A minibinder for a Bacillota DNA repair methyltransferase

An arginine on one of the target's helices stands out at this site, met by an acid and two aromatic residues of the binder. The target is methylated-DNA--protein-cysteine methyltransferase from Bacillota, and the binder is a helical protein of 91 residues. Nothing here is measured in a lab: every structure and outcome is a computed prediction.

Target sequence: MNYYARYNSIIGELYIIVDEKGLKRIELCKENFQAYLSKNKDIKENTLACNEIIKQLEEYFKGERKTFELSISLEGTEFRKKVWRALMKIPYGETRSYSDIAIDIENPNSVRAVGGANRSNPIPIIIPCHRVIGKNGSLTGYLGDKMEIKRRLLEIEGVRYQ

Starting binder: GLASAVERLERLTDEANDALARGASLEEFRRLLEELSDAVEDVIYANPGFGDPHYDELPQSPLERRLVAAYDRFATAFGEVFDAIKALEAQ

This is the structural model for those sequences.
Amino acid sequence: MNYYARYNSIIGELYIIVDEKGLKRIELCKENFQAYLSKNKDIKENTLACNEIIKQLEEYFKGERKTFELSISLEGTEFRKKVWRALMKIPYGETRSYSDIAIDIENPNSVRAVGGANRSNPIPIIIPCHRVIGKNGSLTGYLGDKMEIKRRLLEIEGVRYQ
Amino acid sequence: GLASAVERLERLTDEANDALARGASLEEFRRLLEELSDAVEDVIYANPGFGDPHYDELPQSPLERRLVAAYDRFATAFGEVFDAIKALEAQ
């Protein structure tokens, strides 16, 4: 029983997907969302099912919310879920590096895989992959529209970057 | 670009292995941990797909093969530097 909603935010249109466990995915790109729908035929539009998620996102974009109180439906390998949970511990307005995350999950040898997990984040904004930047403050590692989205999220949170 | 990031990662990995062999100071290991972190992150940022689970299944250029080899050496050295720091901090 999966639903989706479209939400026009200050960073563009967001495509929110929920299941019976809660928030499952946020797509930031129309093409990726359409590809997701083509692989998942039983998803129906239902904005009411996503109302609380949209409300909290609106509050976040207004600078009124610093933490999310939402049920999350994570799917992925145990390693990826461990990384995503570690990302969720990064406080609003703070940043970490990939190496910091690898150390935090007690697997310092895994920096490469942490980068991959960060890049594959199914629920951006709520799982704050944008809070992972280089130790020198660099935002490299994202391409095109995703880089601009990362910059705007960091600016909302008052984070300075290079 | 990617070539210079890989070269820096290789040089720092060599330096870390030398420091481990000498039994370097806590201060030197802390510096190496920070520099190795910066270097590997530059590599990852210069090649965003490197961490993806199917990366090694794709055809690889000579530079990409060099990157994989450099990362493998880095990962071992980085873990050992981390362990050395923990051991020295424990007294």

That arginine is the target's R112, and the binder meets it with D56, F50 and Y71. The binder's second helix lies along the target's S97, Y98, S99 and V111, the following loop reaches the target's R119, and the third helix covers the target's I103, P108 and N109. Every swap below is in the binder and is compared with the best design so far.

Step 1. The D83→Y variant is judged inconsequential for predicted binding. D83, on the third helix, has no steady contact with the target, which may explain why trading its charge for a ring matters so little. The variant cannot be placed on the target with confidence, so what the tyrosine does is uncertain. The starting design stays.

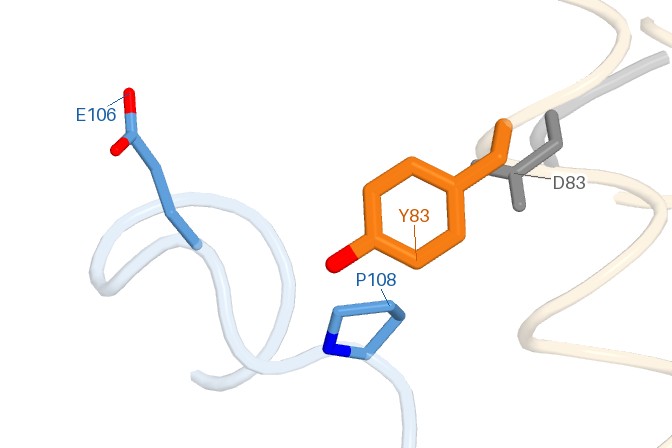
D83→Y near the target's E106 and P108, with the old side chain in gray, the new one in orange and target residues in blue. Each close-up shows one of several predicted models, with close polar atoms joined by dashes; the description keeps to bonds found in a majority of the models.

Step 2. If F50→L is built into the binder, the target is expected to find it a looser partner. F50, in the loop, hydrogen-bonds to the target's R112 through its backbone and also rests against that residue. Leucine is hydrophobic too, but lacks the flat aromatic face that suits an arginine. That is a plausible cause, though the variant has no reliable pose to check it against. F50 stays.

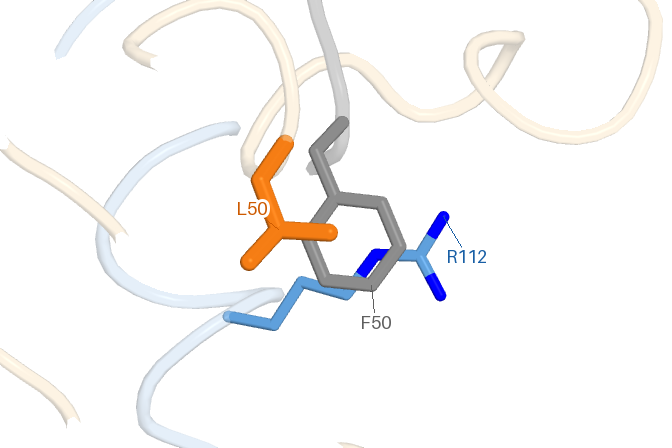
F50→L beside the target's R112.

Step 3. The F50→T variant is predicted to lose affinity for the target. Threonine is small, polar and branched near the backbone, so it probably covers much less of the target's R112 than the ring does. Its placement is also uncertain, but both results suggest that merely having a backbone able to hydrogen-bond is not enough here. The swap is dropped.

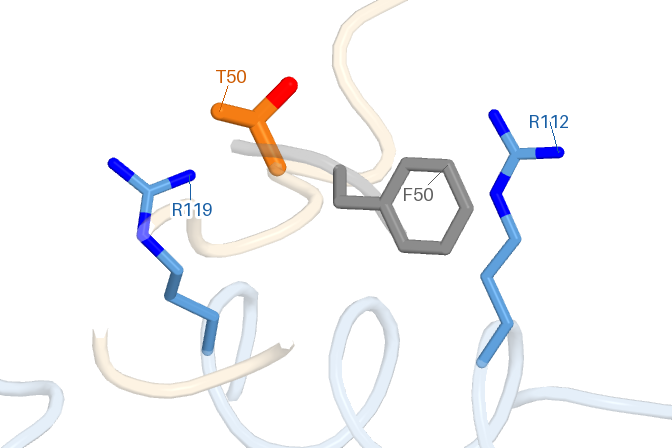
F50→T laid onto the earlier design's pose, with the target's R112 and R119.

Step 4. Modelled binding under E41→D is greatly improved. E41, on the second helix, hydrogen-bonds to the target's S97 and S99 and to the backbone of Y98 and S99, while leaning on S97 and Y98. D41 keeps both serine bonds and the S99 backbone bond, and now nestles against S99. The Y98 backbone bond goes, as does the contact between the binder's F82 and the target's I103.

The gain therefore does not come from extra hydrogen bonds. Serine hydroxyls and backbone amides are good partners for a carboxylate, and aspartate, one carbon shorter, probably presents it at a better distance with less flexibility to give up. D41 is carried forward.

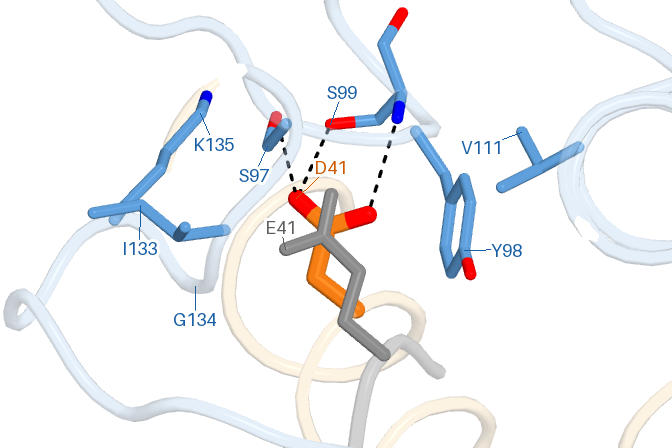
E41→D with the target's S97, Y98, S99 and nearby residues.

Step 5. Computed against the best design so far, F50→V with A75→T is strongly negative for binding. Valine removes the ring that lies against the target's R112, and threonine enlarges a third-helix residue that only grazes the target's N109. No dependable pose emerges. The earlier swaps at position 50 make valine a suspect, but the two effects cannot be separated, and neither swap is kept.

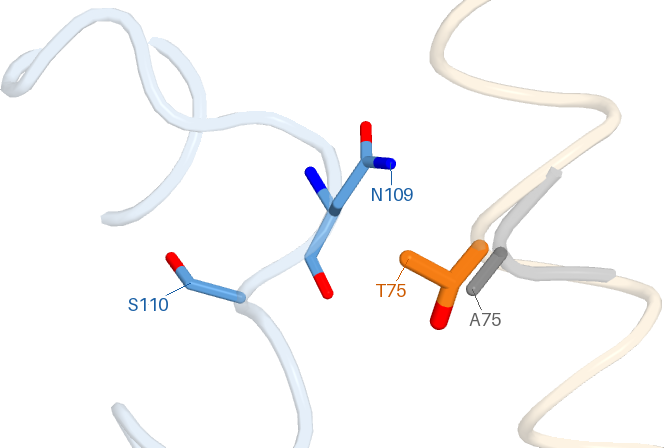
A75→T laid onto the earlier design's pose, with the target's N109 and S110.

Step 6. The F50→Y variant is judged severely detrimental to predicted binding. Y50 keeps both the backbone hydrogen bond and the close contact with the target's R112, so its own contacts do not explain the result. Elsewhere, the binder's P48 loses its backbone bond to the target's R119, and the binder's F78 loses touch with the target's V111. The added hydroxyl may shift how the binder sits. An aromatic ring alone seems insufficient, and phenylalanine stays.

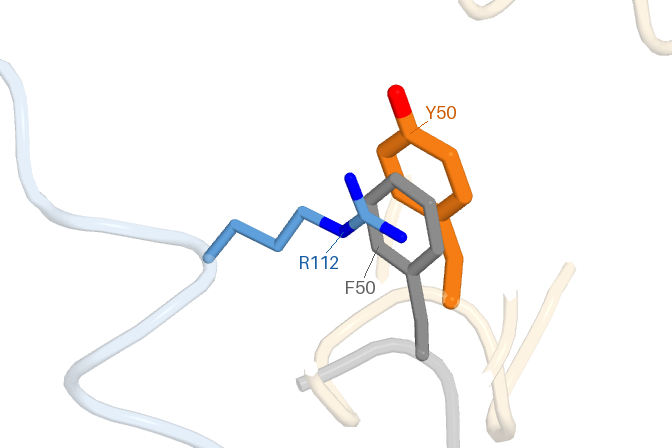
F50→Y beside the target's R112.

Step 7. With P48→I and Y55→M built in, the target is expected to find the binder a much looser partner. Both positions are in the loop, where P48 hydrogen-bonds through its backbone to the target's R119 and Y55 just brushes R112. Proline restricts backbone shape, so replacing it could unsettle the loop. With two swaps and no trustworthy pose, that remains a guess. Both are dropped.

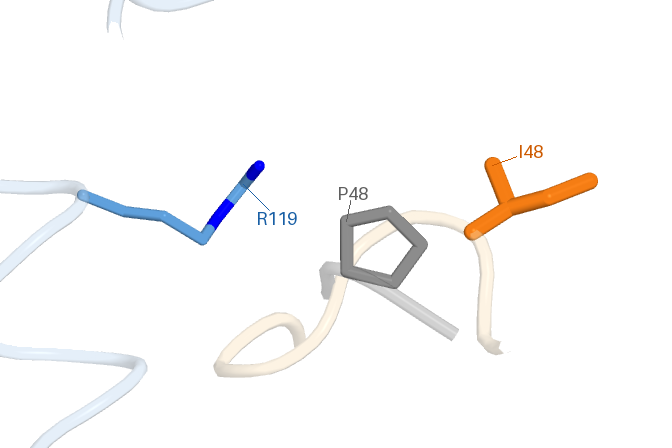
P48→I laid onto the earlier design's pose, with the target's R119.

Step 8. The variant with D41→E and F78→Y is predicted to lose much of its affinity. The first swap lengthens the acid that bonds to the target's S97 and S99. The second adds a hydroxyl to a third-helix ring lying on the target's nonpolar P108 and V111. The new contacts cannot be read with confidence. Undoing step 4 could account for the loss by itself, so this says little about tyrosine at 78. Neither is kept.

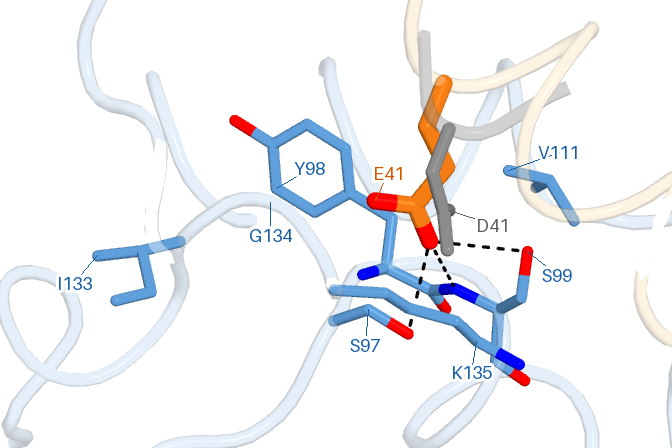
D41→E with the target's S97, Y98, S99 and nearby residues.

Step 9. Modelled binding under E34→D with Y45→H is impaired. Both sit on the second helix. E34 skims the target's K135, whereas the shorter D34 has no steady contact. Y45 lies against the target's Y98, I133, G134, T140 and Y142 and hydrogen-bonds to the backbone of I133 and G134. H45 keeps most of that surface and gains a bond to T140, but loses Y142 and both backbone bonds. Either swap could be responsible, and both are dropped.

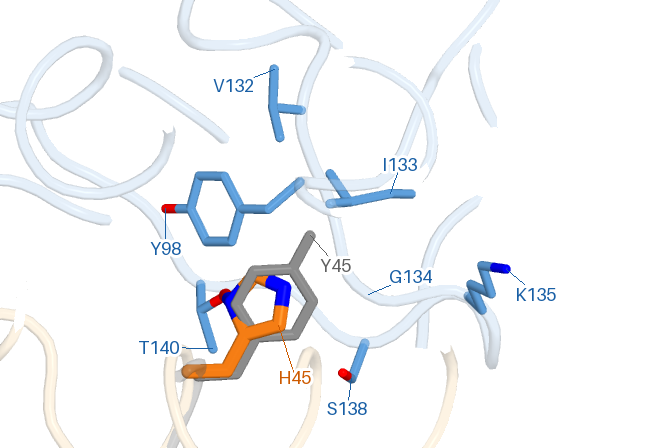
Y45→H with the target's Y98, I133, G134, T140 and nearby residues.

Step 10. Computed against the best design so far, Y45→Q is flat for binding. Glutamine gives up the tyrosine's snug fit and backbone bonds, making only light contact with the target's Y98, I133, G134, S138, T140 and G141. Those tyrosine contacts apparently contribute less than their extent suggests, so their loss is a doubtful explanation for step 9 as well. With no gain, Y45 stays.

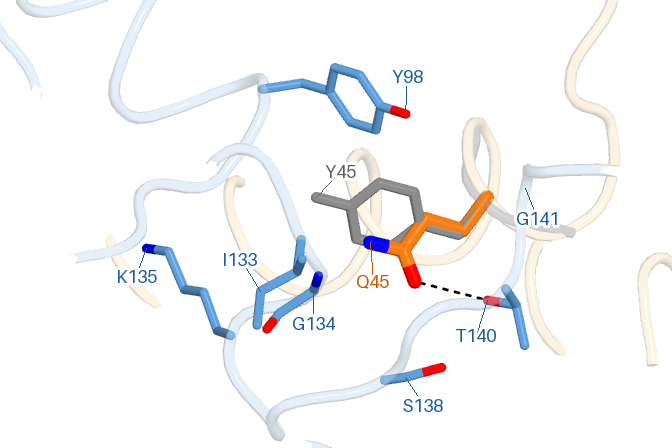
Y45→Q with the target's Y98, I133, G134, T140, G141 and nearby residues.

Step 11. The S37→D variant is judged highly detrimental to predicted binding. S37 sits one helical turn from D41 and lightly touches the target's S99, I103 and K135. An acid might seem a good match for that lysine, but it also brings bulk and a second negative charge close to the binder's D41. Crowding or repulsion could be the cause, though the pose is too uncertain to tell. The swap is dropped.

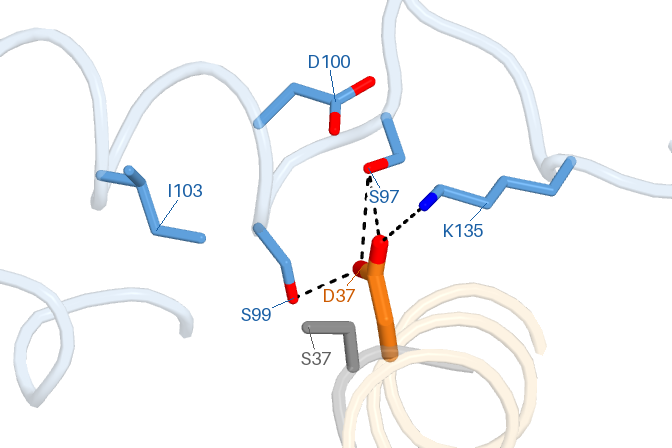
S37→D with the target's S99, D100, I103, K135 and S97.

Step 12. If S37→G and P53→E are built in, the target is expected to find the binder a tighter partner. G37 replaces the serine's glancing contacts with a backbone hydrogen bond to the target's S99. In the loop, E53 only grazes the target's R80, as P53 does. Meanwhile the binder's D41 gains a bond to the backbone of the target's Y98, and the binder's F74 settles against the target's V111.

Removing the side chain at 37 may let the helix approach more closely, which would also fit step 11. Yet E53 could add some attraction to R80, and neither swap is tested alone. Both are carried forward.

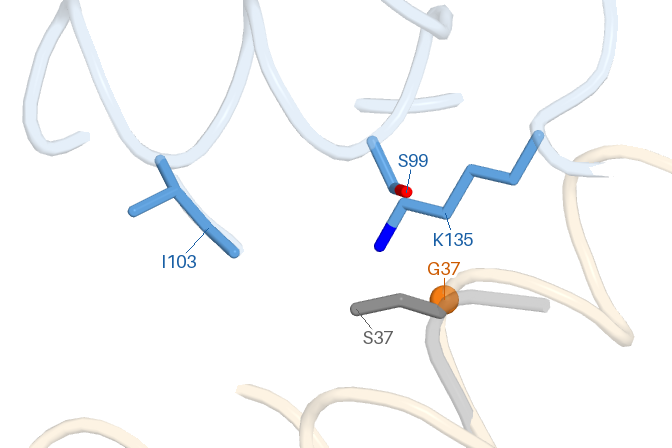
S37→G with the target's S99, I103 and K135.

Step 13. The D41→L variant is predicted to suffer a large loss of affinity. D41 now hydrogen-bonds to the target's S97 and S99 and to the backbone of Y98 and S99. Leucine has a similar branched shape but no polar tip, so it would likely cover those groups without satisfying them. No convincing pose is found, and D41 stays.

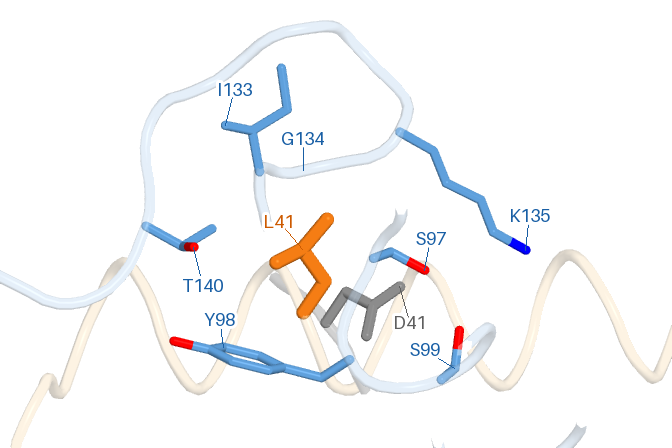
D41→L laid onto the earlier design's pose, with the target's S97, Y98, S99 and nearby residues.

Step 14. Modelled binding under D41→N is impaired. N41 rests against the target's S97 and Y98 and keeps the Y98 backbone bond, but loses every hydrogen bond to the serines. Asparagine nearly matches aspartate in size, while trading one acceptor oxygen for a donor and losing the charge. Taken with glutamate and leucine, this suggests the site needs both short reach and a carboxylate. D41 stays.

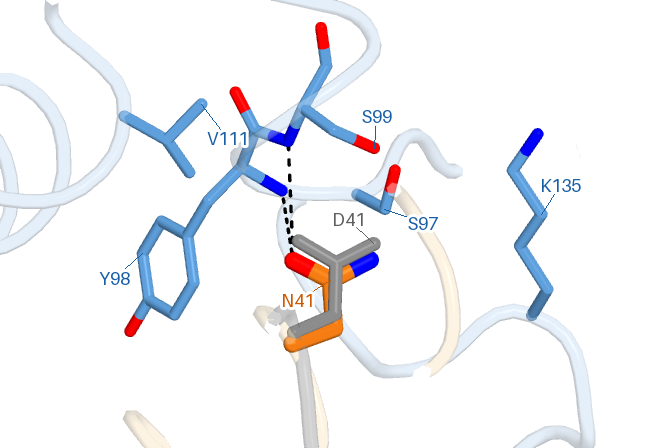
D41→N with the target's S97, Y98, S99, V111 and K135.

Step 15. Computed against the best design so far, G51→L with T76→E is negative for binding. In the loop, G51 scarcely meets the target's R112 and G116, whereas L51 presses against Y98, R112, G115 and R119. Position 76, on the third helix, has no steady contact before or after. The binder's P48 gains contact with the target's Y142, but D41 loses its Y98 backbone bond and the binder's I44 leaves the target's V111. Leucine may wedge the second helix away, although a role for E76 cannot be excluded. Both are dropped.

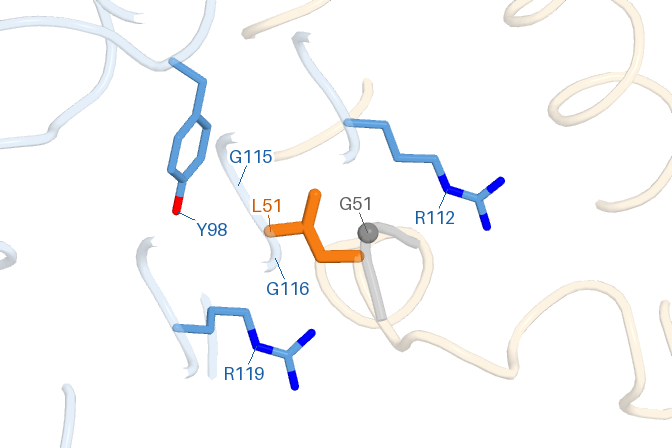
G51→L with the target's Y98, R112, G115, G116 and R119.

The best design overall comes from step 12. It carries S37→G, E41→D and P53→E, has a confidently modelled interface, and is predicted to bind far better than the start.

Final binder: GLASAVERLERLTDEANDALARGASLEEFRRLLEELGDAVDDVIYANPGFGDEHYDELPQSPLERRLVAAYDRFATAFGEVFDAIKALEAQ

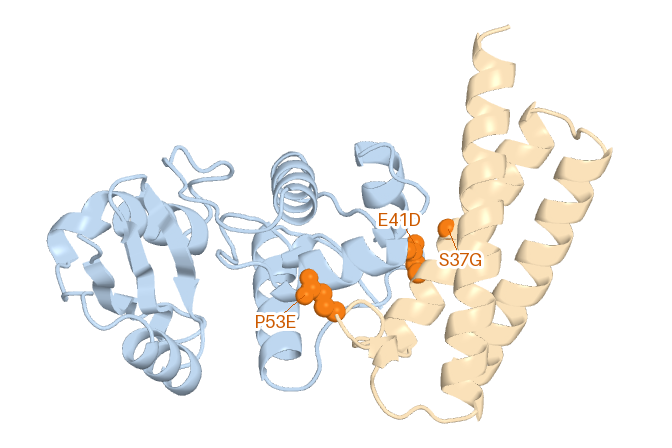
The whole final complex, with the target in pale blue, the binder in pale orange and the side chains that differ from the start as orange spheres.

For this target, the predictions favor aspartate at binder position 41, bonding to the target's S97, S99 and neighboring backbone, over a longer, neutral or nonpolar residue. They favor phenylalanine at 50 against the target's R112, with both leucine and tyrosine faring worse, as does threonine. Glycine at 37 and glutamate at 53 are favored as a pair, while aspartate at 37 is one to avoid. Position 45 tolerates glutamine and position 83 appears to tolerate tyrosine. Replacing P48 or enlarging G51 deserves caution, though each is tested only alongside another swap.

The rest of the modelled interface rests on contacts whose individual worth is not isolated here. The binder's acids D38, D52 and D56 form salt bridges with the target's K135, R119 and R112, respectively, and the binder's Y71 bonds to the backbone of N109 and R112. The binder's hydrophobic L33, V40, I44, F74, F78 and F82 together cover the target's Y98, I103, P108 and V111. Overall, the predictions favor a precisely fitted short acid and a plain aromatic ring within this frame, rather than simply more contact.